The target is a DUF3343 domain-containing protein from Eggerthellaceae: MASFVIAFDSTHAAIAAQEVLKKPPNGADPVRFSVVSTPAEISAGCGISLSFEAETRINALETLALIHEFYQLASLYERVGDACERRFELLGGGLIGW

Starting antibody Fv, with heavy (HC) and light (LC) chains each numbered sequentially: VH: QVQLQESGAEVMKPGASVKISCKATGYTVNGRRMEWMKQRPGGGLEYIGEIHLQYGKTYYNEKFKGKATFTADTSSNTAYMQLSSLTSEDSAVYYCARSRRGSDYWGQGTTLTVSS VL: DIELTQSPATLSVTPGDSVSLSCRASQSVGELTHWYQQKSHEPPRLLIKYASALLSGIPSRFSGSGSGTDFTLSINSVETEDFGMYFCGQSFMIVRTFGGGTKLEIK

Modelled complex:
């Protein structure tokens, strides 16, 4: 299991995305997540981010794609490295070009 | 099943404007984003931009700002793209498209011919 | 904008041949490169998502690989229905871009 963070440009999007993950359309399975403070290493439009685990980067990208059906300004990061050198690798999404 | 139905082919004179429609139908249609693409003969695809069908929020590729204008009718799940000040460079096939988990949906394409 | 360069521009083969098509990005796009097939007078058809994930209903002779800037579409034992245009596209940034295409044609 790998750890991922989705960051948002607005608090509205961050709140609304939680509902999409709890009750996805078209019978998709809910995605378990935690609401977290946006990590300082991530430049985003609000201080709220969603943290979740997935087995693969592709599974995490599918979660981002689900959010993007409704809210385009959301970016997916993978948490990499150990506690002393943790980094967030941008996997895709958003206008800002992180 | 999701279908994207575009309006029919258009033949236009330089300087005119045209409005292309894309109607979304199917069980998965819920006021989501609609993307627009351009394809000239022999050329690759170009992303024009997108509109959110429910909220009307738009994003334009800088290359097409001033050329393309997106609108939507939320009650009919129909997106519109207006192309203004037509030139021969606007002659192309125009697609509406939307991505969703596990699949891609494209309209059949609208052929625009701009000639004097 | 992220530029995608496809090579070769044209690939002439006999049915049964195995082929590889290249797509190279001007900057890293992670795994957010997708492969499309387009036949004459048809819209593009998505074959492979996220560089390597084969869509349901696409024959297993198609495969994709790569990450970052270099991506490959492979077709093992080309069939007559596979001839047409192939495009790569990236969705790493909101301004999506596409390669110029590779034409797969019968020799």
């Amino acid at each position: 299991m790998a750890s991922f963070v989705i960051a948002f440009d607005s608090t509205h999007a961050a709140i609304a995305a939680q509902e999409v993950l709890k009750k996805p359309p078209n019978g998709a399975d809910p995605v378990r997540f935690s609401v977290v403070s946006t990590p300082a290493e991530i430049s985003a439009g609000c201080g709220i981010s969603l943290s979740f685990e997935a087995e693969t980067r592709i599974n995490a990208l599918e979660t981002l794609a689900l959010i993007h059906e409704f809210y385009q300004l959301a970016s997916l990061y993978e948490r990499v490295g150990d506690a002393c050198e943790r980094r967030f690798e941008l996997l895709g999404g958003g206008l800002i070009g992180w | 099943q999701v279908q994207l139905q575009e309006s029919g082919a258009e033949v236009m004179k330089p300087g005119a404007s045209v409005k292309i429609s894309c109607k979304a139908t199917g069980y998965t249609v819920n006021g989501r984003r609609m993307e627009w693409m351009k394809q000239r003969p022999g050329g690759g695809l170009e992303y024009i931009g997108e509109i959110h069908l429910q909220y009307g929020k738009t994003y334009y590729n800088e290359k097409f700002k001033g050329k393309a204008t997106f609108t939507a009718d939320t009650s009919s799940n129909t997106a519109y793209m207006q192309l203004s000040s037509l030139t021969s460079e606007d002659s192309a096939v125009y697609y509406c498209a939307r991505s969703r988990r596990g699949s891609d949906y494209w309209g059949q394409g609208t052929t625009l011919t701009v000639s004097s | 904008d992220i530029e995608l360069t496809q090579s070769p521009a044209t690939l002439s083969v006999t049915p049964g041949d195995s082929v590889s098509l290249s797509c190279r990005a001007s900057q890293s796009v992670g795994e957010l490169t997708h492969w499309y097939q387009q036949k004459s007078h048809e819209p593009p058809r998505l074959l492979i998502k996220y560089a390597s994930a084969l869509l349901s209903g696409i024959p297993s002779r198609f495969s994709g690989s790569g990450s970052g800037t270099d991506f490959t579409l492979s077709i093992n034992s080309v069939e007559t229905e596979d001839f047409g245009m192939y495009f790569c596209g990236q969705s790493f940034m909101i301004v999506r871009t596409f390669g110029g295409g590779t034409k797969l044609e019968i020799k």

All structures and binding effects here are computed, not measured, and could be mistaken.

## Step 1: HC 52, LC 30 and 94

HC H52 hydrogen-bonds to target F70's backbone, LC G30 has no stable contact, and LC I94 rests against target Q72 and L95. Do HC H52→Y, LC G30→Q and LC I94→N favour binding or disfavour it?

Result: They are predicted to favour it, and this becomes the working design. HC Y52, in CDR-H2, lies along target E69 to Q72 and hydrogen-bonds to the H68 and Q72 backbones. LC Q30 bonds to target E89 and the L90 backbone, while LC N94 makes only glancing contacts. The added bonds probably help, though no substitution is isolated.

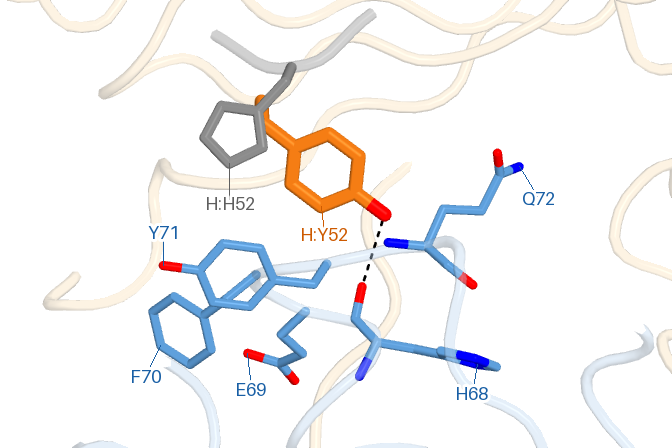
HC H52→Y beside target H68 to Q72, with the old side chain gray, the new orange and target residues blue. In every panel, a dashed line is a polar contact in that particular model; the description keeps to bonds found in a majority of the models.

## Step 2: HC 32, LC 30 and 50

HC R32 grazes target E69 and F70, and LC Q30 bonds to target E89 and L90. LC Y50, in CDR-L2, covers target helix residues I58, L61 and E62. Is binding better after HC R32→M, LC Q30→W and LC Y50→M, or not?

Result: Not; it is predicted to be far worse. No reliable pose emerges, so the cause is unclear.

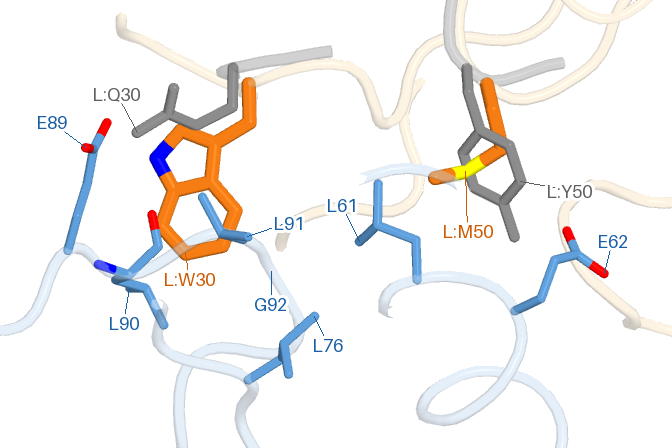
LC Q30→W and Y50→M, overlaid on the earlier pose, near target L61, E62, E89 and L90.

## Step 3: HC 30, LC 30 and 50

HC N30 brushes target N26 and E69, and the two LC residues sit as before. HC N30→H, LC Q30→A and LC Y50→L: keep or toss?

Result: Toss; modelled binding worsens greatly, and the binder cannot be placed with confidence. Steps 2 and 3 both remove LC Q30 and Y50, suggesting that at least one matters.

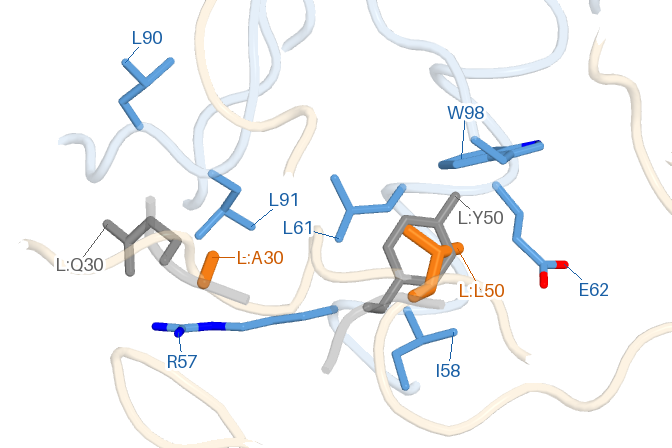
LC Y50→L and Q30→A near target I58, L61, E62 and L90.

## Step 4: HC 33 and 59

HC R33 skims target H68 and E69, while HC Y59 leans on target Q72 and W98. Is binding worse or better with HC R33→N and Y59→I?

Result: Worse, by prediction. HC N33 grazes target E69, and HC I59 reaches target Q72 but not W98. LC Y50 also loses its hydrogen bond to target E62. Isoleucine may cover this loop surface less well than tyrosine.

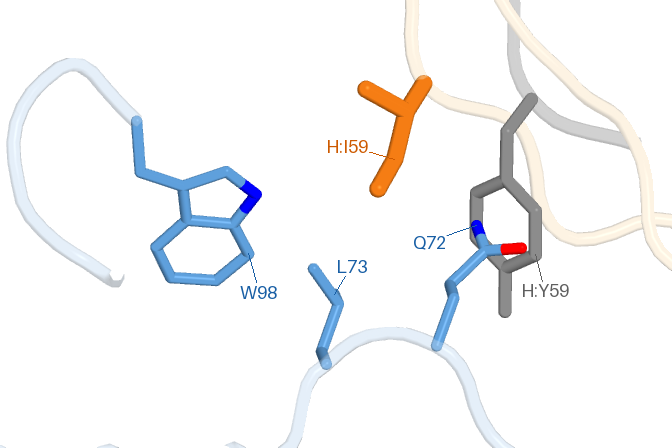
HC Y59→I with target Q72, L73 and W98.

## Step 5: HC 59

HC Y59→F removes only the hydroxyl from the ring against target Q72 and W98. How should this variant rank against the working design?

Result: Below it in predicted binding. HC F59 just grazes target Q72 and loses W98, so the hydroxyl may help seat the ring.

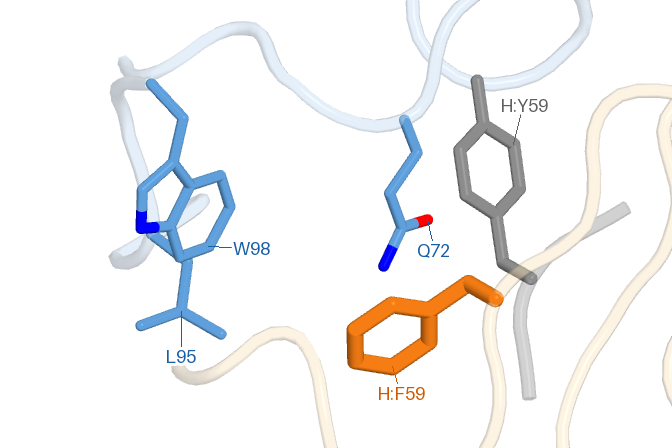
HC Y59→F with target Q72, L95 and W98.

## Step 6: HC 100, LC 94

HC R100 lightly touches target N26 and E69, and LC N94 skirts the target loops around Q72 and G93. What should we expect from HC R100→T with LC N94→Q?

Result: Likely comparable binding, so the working design stays. HC T100 settles against target E69 and LC Q94 hydrogen-bonds to target Q72, but HC Y59 loses target W98. Gains and losses may cancel.

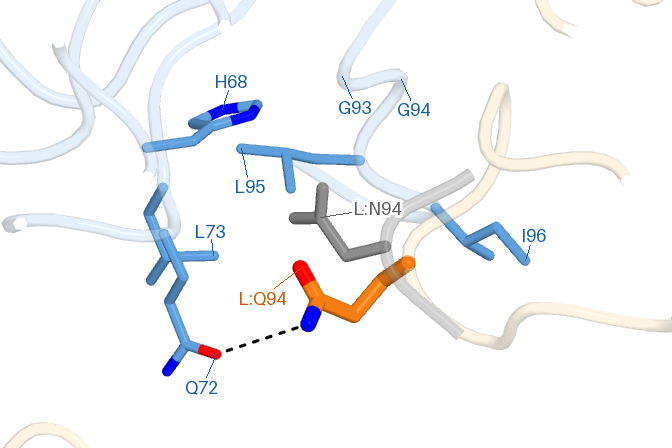
LC N94→Q among target H68, Q72, G93 and G94.

## Step 7: HC 52

HC Y52 spans target E69 to Q72 and bonds to the backbone. Does HC Y52→R favour binding or disfavour it?

Result: It strongly disfavours predicted binding, leaving no dependable pose. This lone substitution shows that the position matters. Flexible, charged arginine presumably cannot replace a flat ring that both packs and positions a hydroxyl.

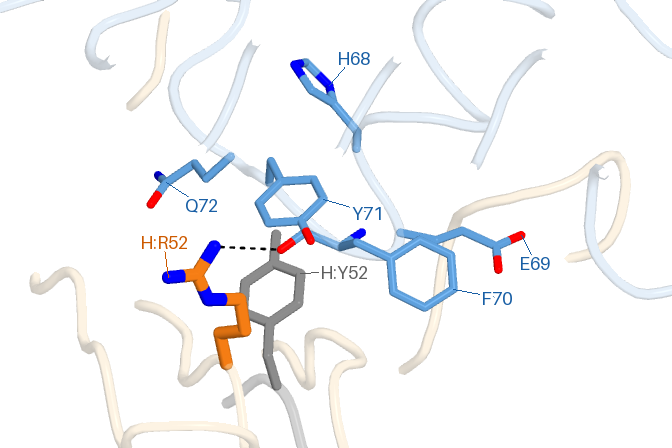
HC Y52→R beside target H68 to Q72.

## Step 8: HC 59 and 100

HC Y59 contacts target Q72 and W98, and HC R100 grazes target N26 and E69. Is binding better after HC Y59→F and R100→K, or not?

Result: Not better; predicted binding is about unchanged, and neither is kept. HC F59 meets target Q72, HC K100 has no lasting contact, and HC E50 gains a hydrogen bond to target Q72. That bond might offset the cost seen in step 5.

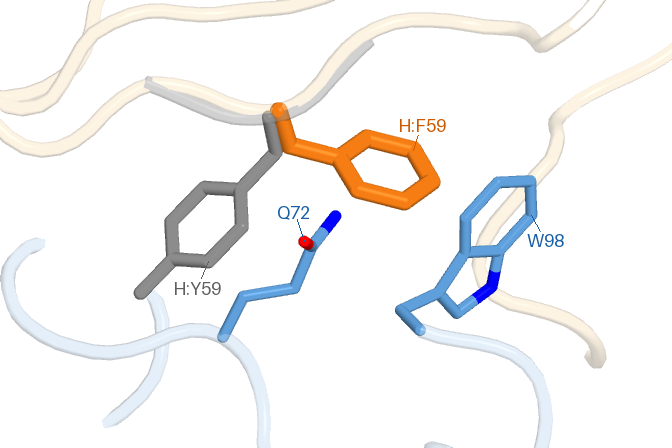
HC Y59→F with target Q72 and W98.

## Step 9: HC 55, LC 32 and 50

HC Y55 has no stable contact, while LC L32 and Y50 both press on target L61. HC Y55→F, LC L32→F and LC Y50→H: keep or toss?

Result: Toss; computed binding falls sharply, with no trustworthy pose. Every replacement of LC Y50 fares this way, hinting that its ring suits the helix's hydrophobic face, but other substitutions always accompany it.

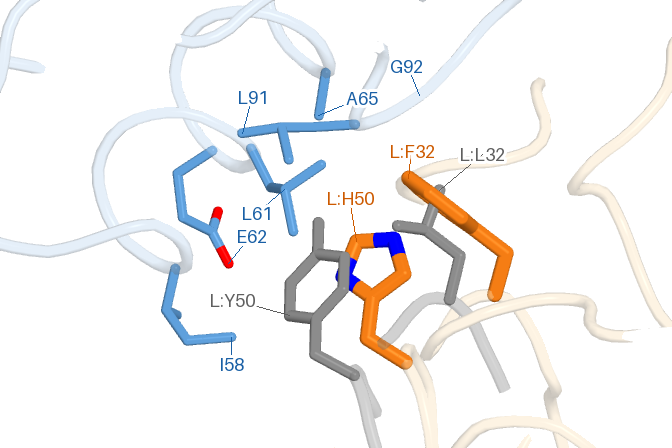
LC Y50→H and L32→F near target I58, L61, E62 and A65.

## Step 10: HC 33 and 52, LC 95

HC R33 brushes target H68 and E69, HC Y52 holds the target's H68 to Q72 stretch, and LC V95 has no regular partner. Is binding worse or better with HC R33→F, HC Y52→R and LC V95→P?

Result: Far worse, as modelled, and the pose is uncertain. Step 7 suggests HC Y52→R is explanation enough.

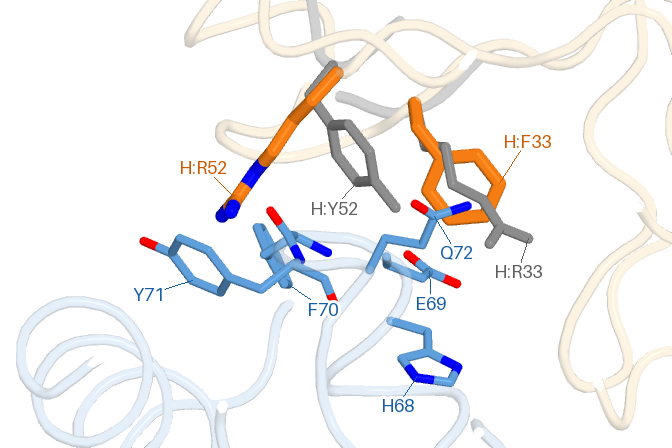
HC Y52→R and R33→F, overlaid on the earlier pose, beside target H68 to Q72.

## Step 11: HC 30, LC 96

HC N30 skims target N26 and E69, and LC R96 makes no consistent contact. How should HC N30→E with LC R96→W rank against the working design?

Result: Above it in predicted binding, so both carry forward. HC E30 only brushes target F70, and LC W96 has no stable contact. Elsewhere, hydrogen bonds form from HC E50 and LC N94 to target Q72 and from the HC R100 backbone to target E69, while LC Y50 loses its bond to target E62. The benefit may be indirect.

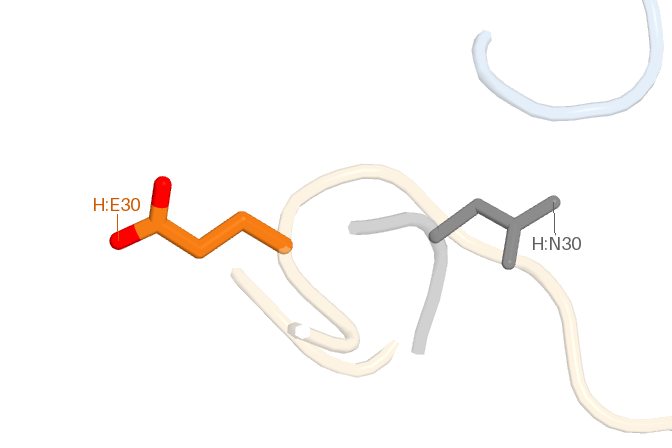
HC N30→E, with the old binder overlaid on the new pose and no target residue near enough to draw.

## Step 12: HC 100 and 101, LC 95

In CDR-H3, HC R100 contacts target E69, while HC R101, like LC V95, lacks a steady partner. What should we expect from HC R100→T, HC R101→V and LC V95→L?

Result: Improved binding is expected, and all three join the working design. HC T100 lies against target E69, HC V101 meets target A65, and LC L95 has no settled contact. Compact side chains may fit this helix better, though individual contributions are unresolved.

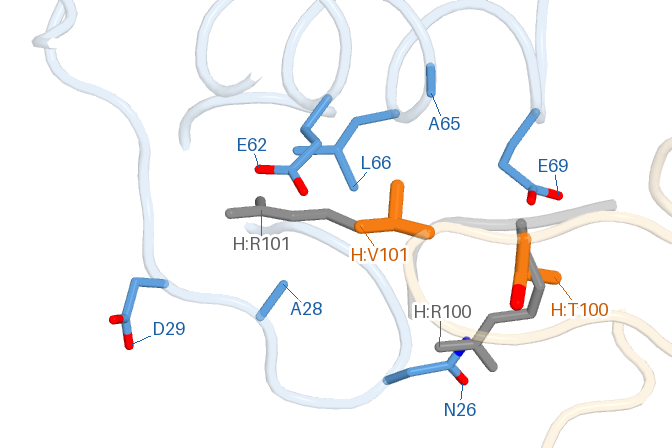
HC R101→V and R100→T near target E62, A65, L66 and E69.

## Step 13: HC 32

HC R32, in CDR-H1, now rests on target P25. Does HC R32→L favour binding or disfavour it?

Result: It favours predicted binding and is kept. HC L32 merely grazes target E69. However, the LC M93 backbone gains a hydrogen bond to target W98 and LC N94 gains one to target H68, while HC E50 loses its bond to target Q72. Removing arginine perhaps lets the interface resettle.

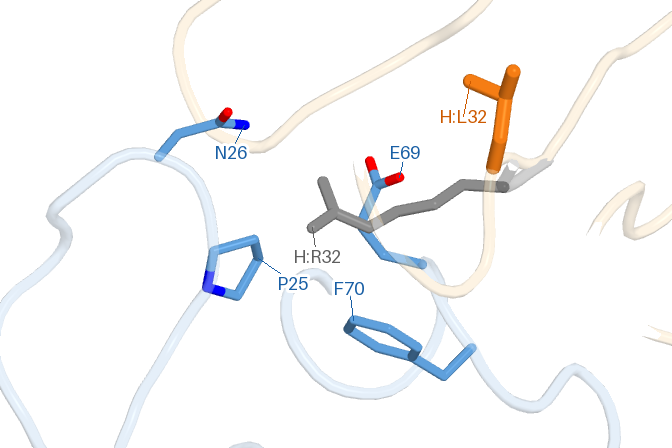
HC R32→L near target P25, N26, E69 and F70.

## Step 14: HC 54 and 101, LC 32

HC Q54 has no stable contact, HC V101 nestles among target E62, A65 and L66, and LC L32 touches target L61. Is binding better after HC Q54→N, HC V101→R and LC L32→V, or not?

Result: Not; it is predicted to be worse. HC N54 stays unengaged and LC V32 keeps target L61, but HC R101 retains only target E62. The LC bonds gained in step 13 vanish. Losing valine's hydrophobic fit plausibly contributes.

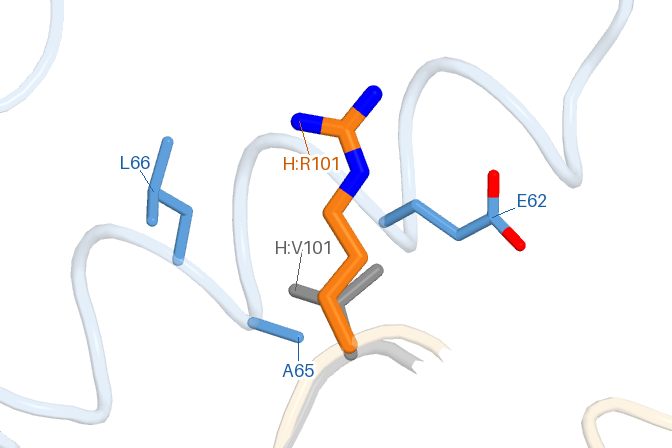
HC V101→R with target E62, A65 and L66.

## Step 15: HC 52 and 101, LC 94

HC Y52 and LC N94 both bond to target H68 and Q72, and HC V101 sits on the target helix. HC Y52→T, HC V101→H and LC N94→H: keep or toss?

Result: Toss; predicted binding is far worse. HC T52 and LC H94 reach only target Q72, and HC H101 only target A65. Losing the tyrosine probably matters, though the others may share the blame.

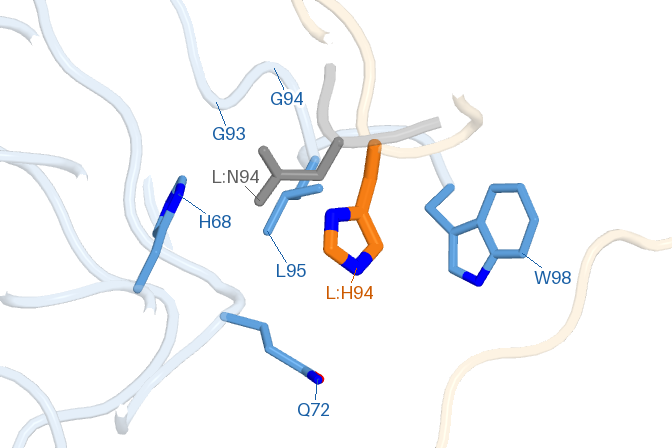
LC N94→H among target H68, Q72, G93 and G94.

## What the predictions favour

The best design comes from step 13, with predicted binding far better than the start: VH: QVQLQESGAEVMKPGASVKISCKATGYTVEGLRMEWMKQRPGGGLEYIGEIYLQYGKTYYNEKFKGKATFTADTSSNTAYMQLSSLTSEDSAVYYCARSTVGSDYWGQGTTLTVSS VL: DIELTQSPATLSVTPGDSVSLSCRASQSVQELTHWYQQKSHEPPRLLIKYASALLSGIPSRFSGSGSGTDFTLSINSVETEDFGMYFCGQSFMNLWTFGGGTKLEIK

It carries HC N30→E, R32→L, H52→Y, R100→T and R101→V, plus LC G30→Q, I94→N, V95→L and R96→W.

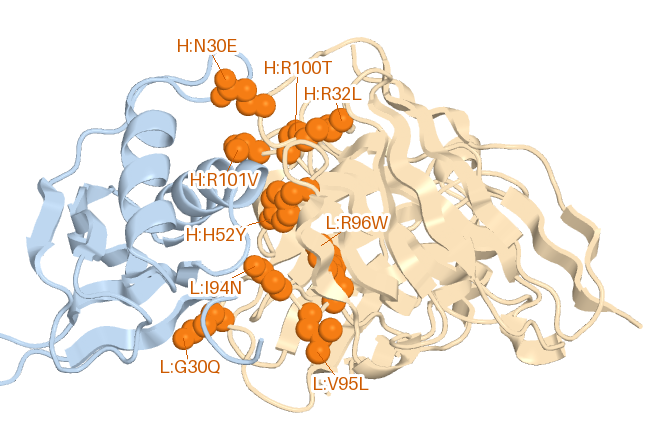
The final complex, target pale blue and binder pale orange, with substituted side chains as orange spheres.

The predictions most clearly favour tyrosine at HC 52, packing and bonding to backbone where the target helix ends. They also prefer tyrosine at HC 59, against target Q72, L73 and W98.

Along the helix, the favoured design puts aromatic LC Y50 and aliphatic LC L32 on target L61, small hydrophobic HC V101 on target A65 and L66, and compact HC T100 on target E69. Amides at LC 30 and 94 hydrogen-bond to target E89 and H68, respectively. These preferences rest on combined substitutions and are less certain. Salt bridges from HC R98 to target E69 and LC E31 to target R57 go untested, as does LC F92 on the target strand.

The predictions argue against replacing those three tyrosines, and against arginine at HC 32, HC 52 and probably HC 101, despite the target's nearby glutamates.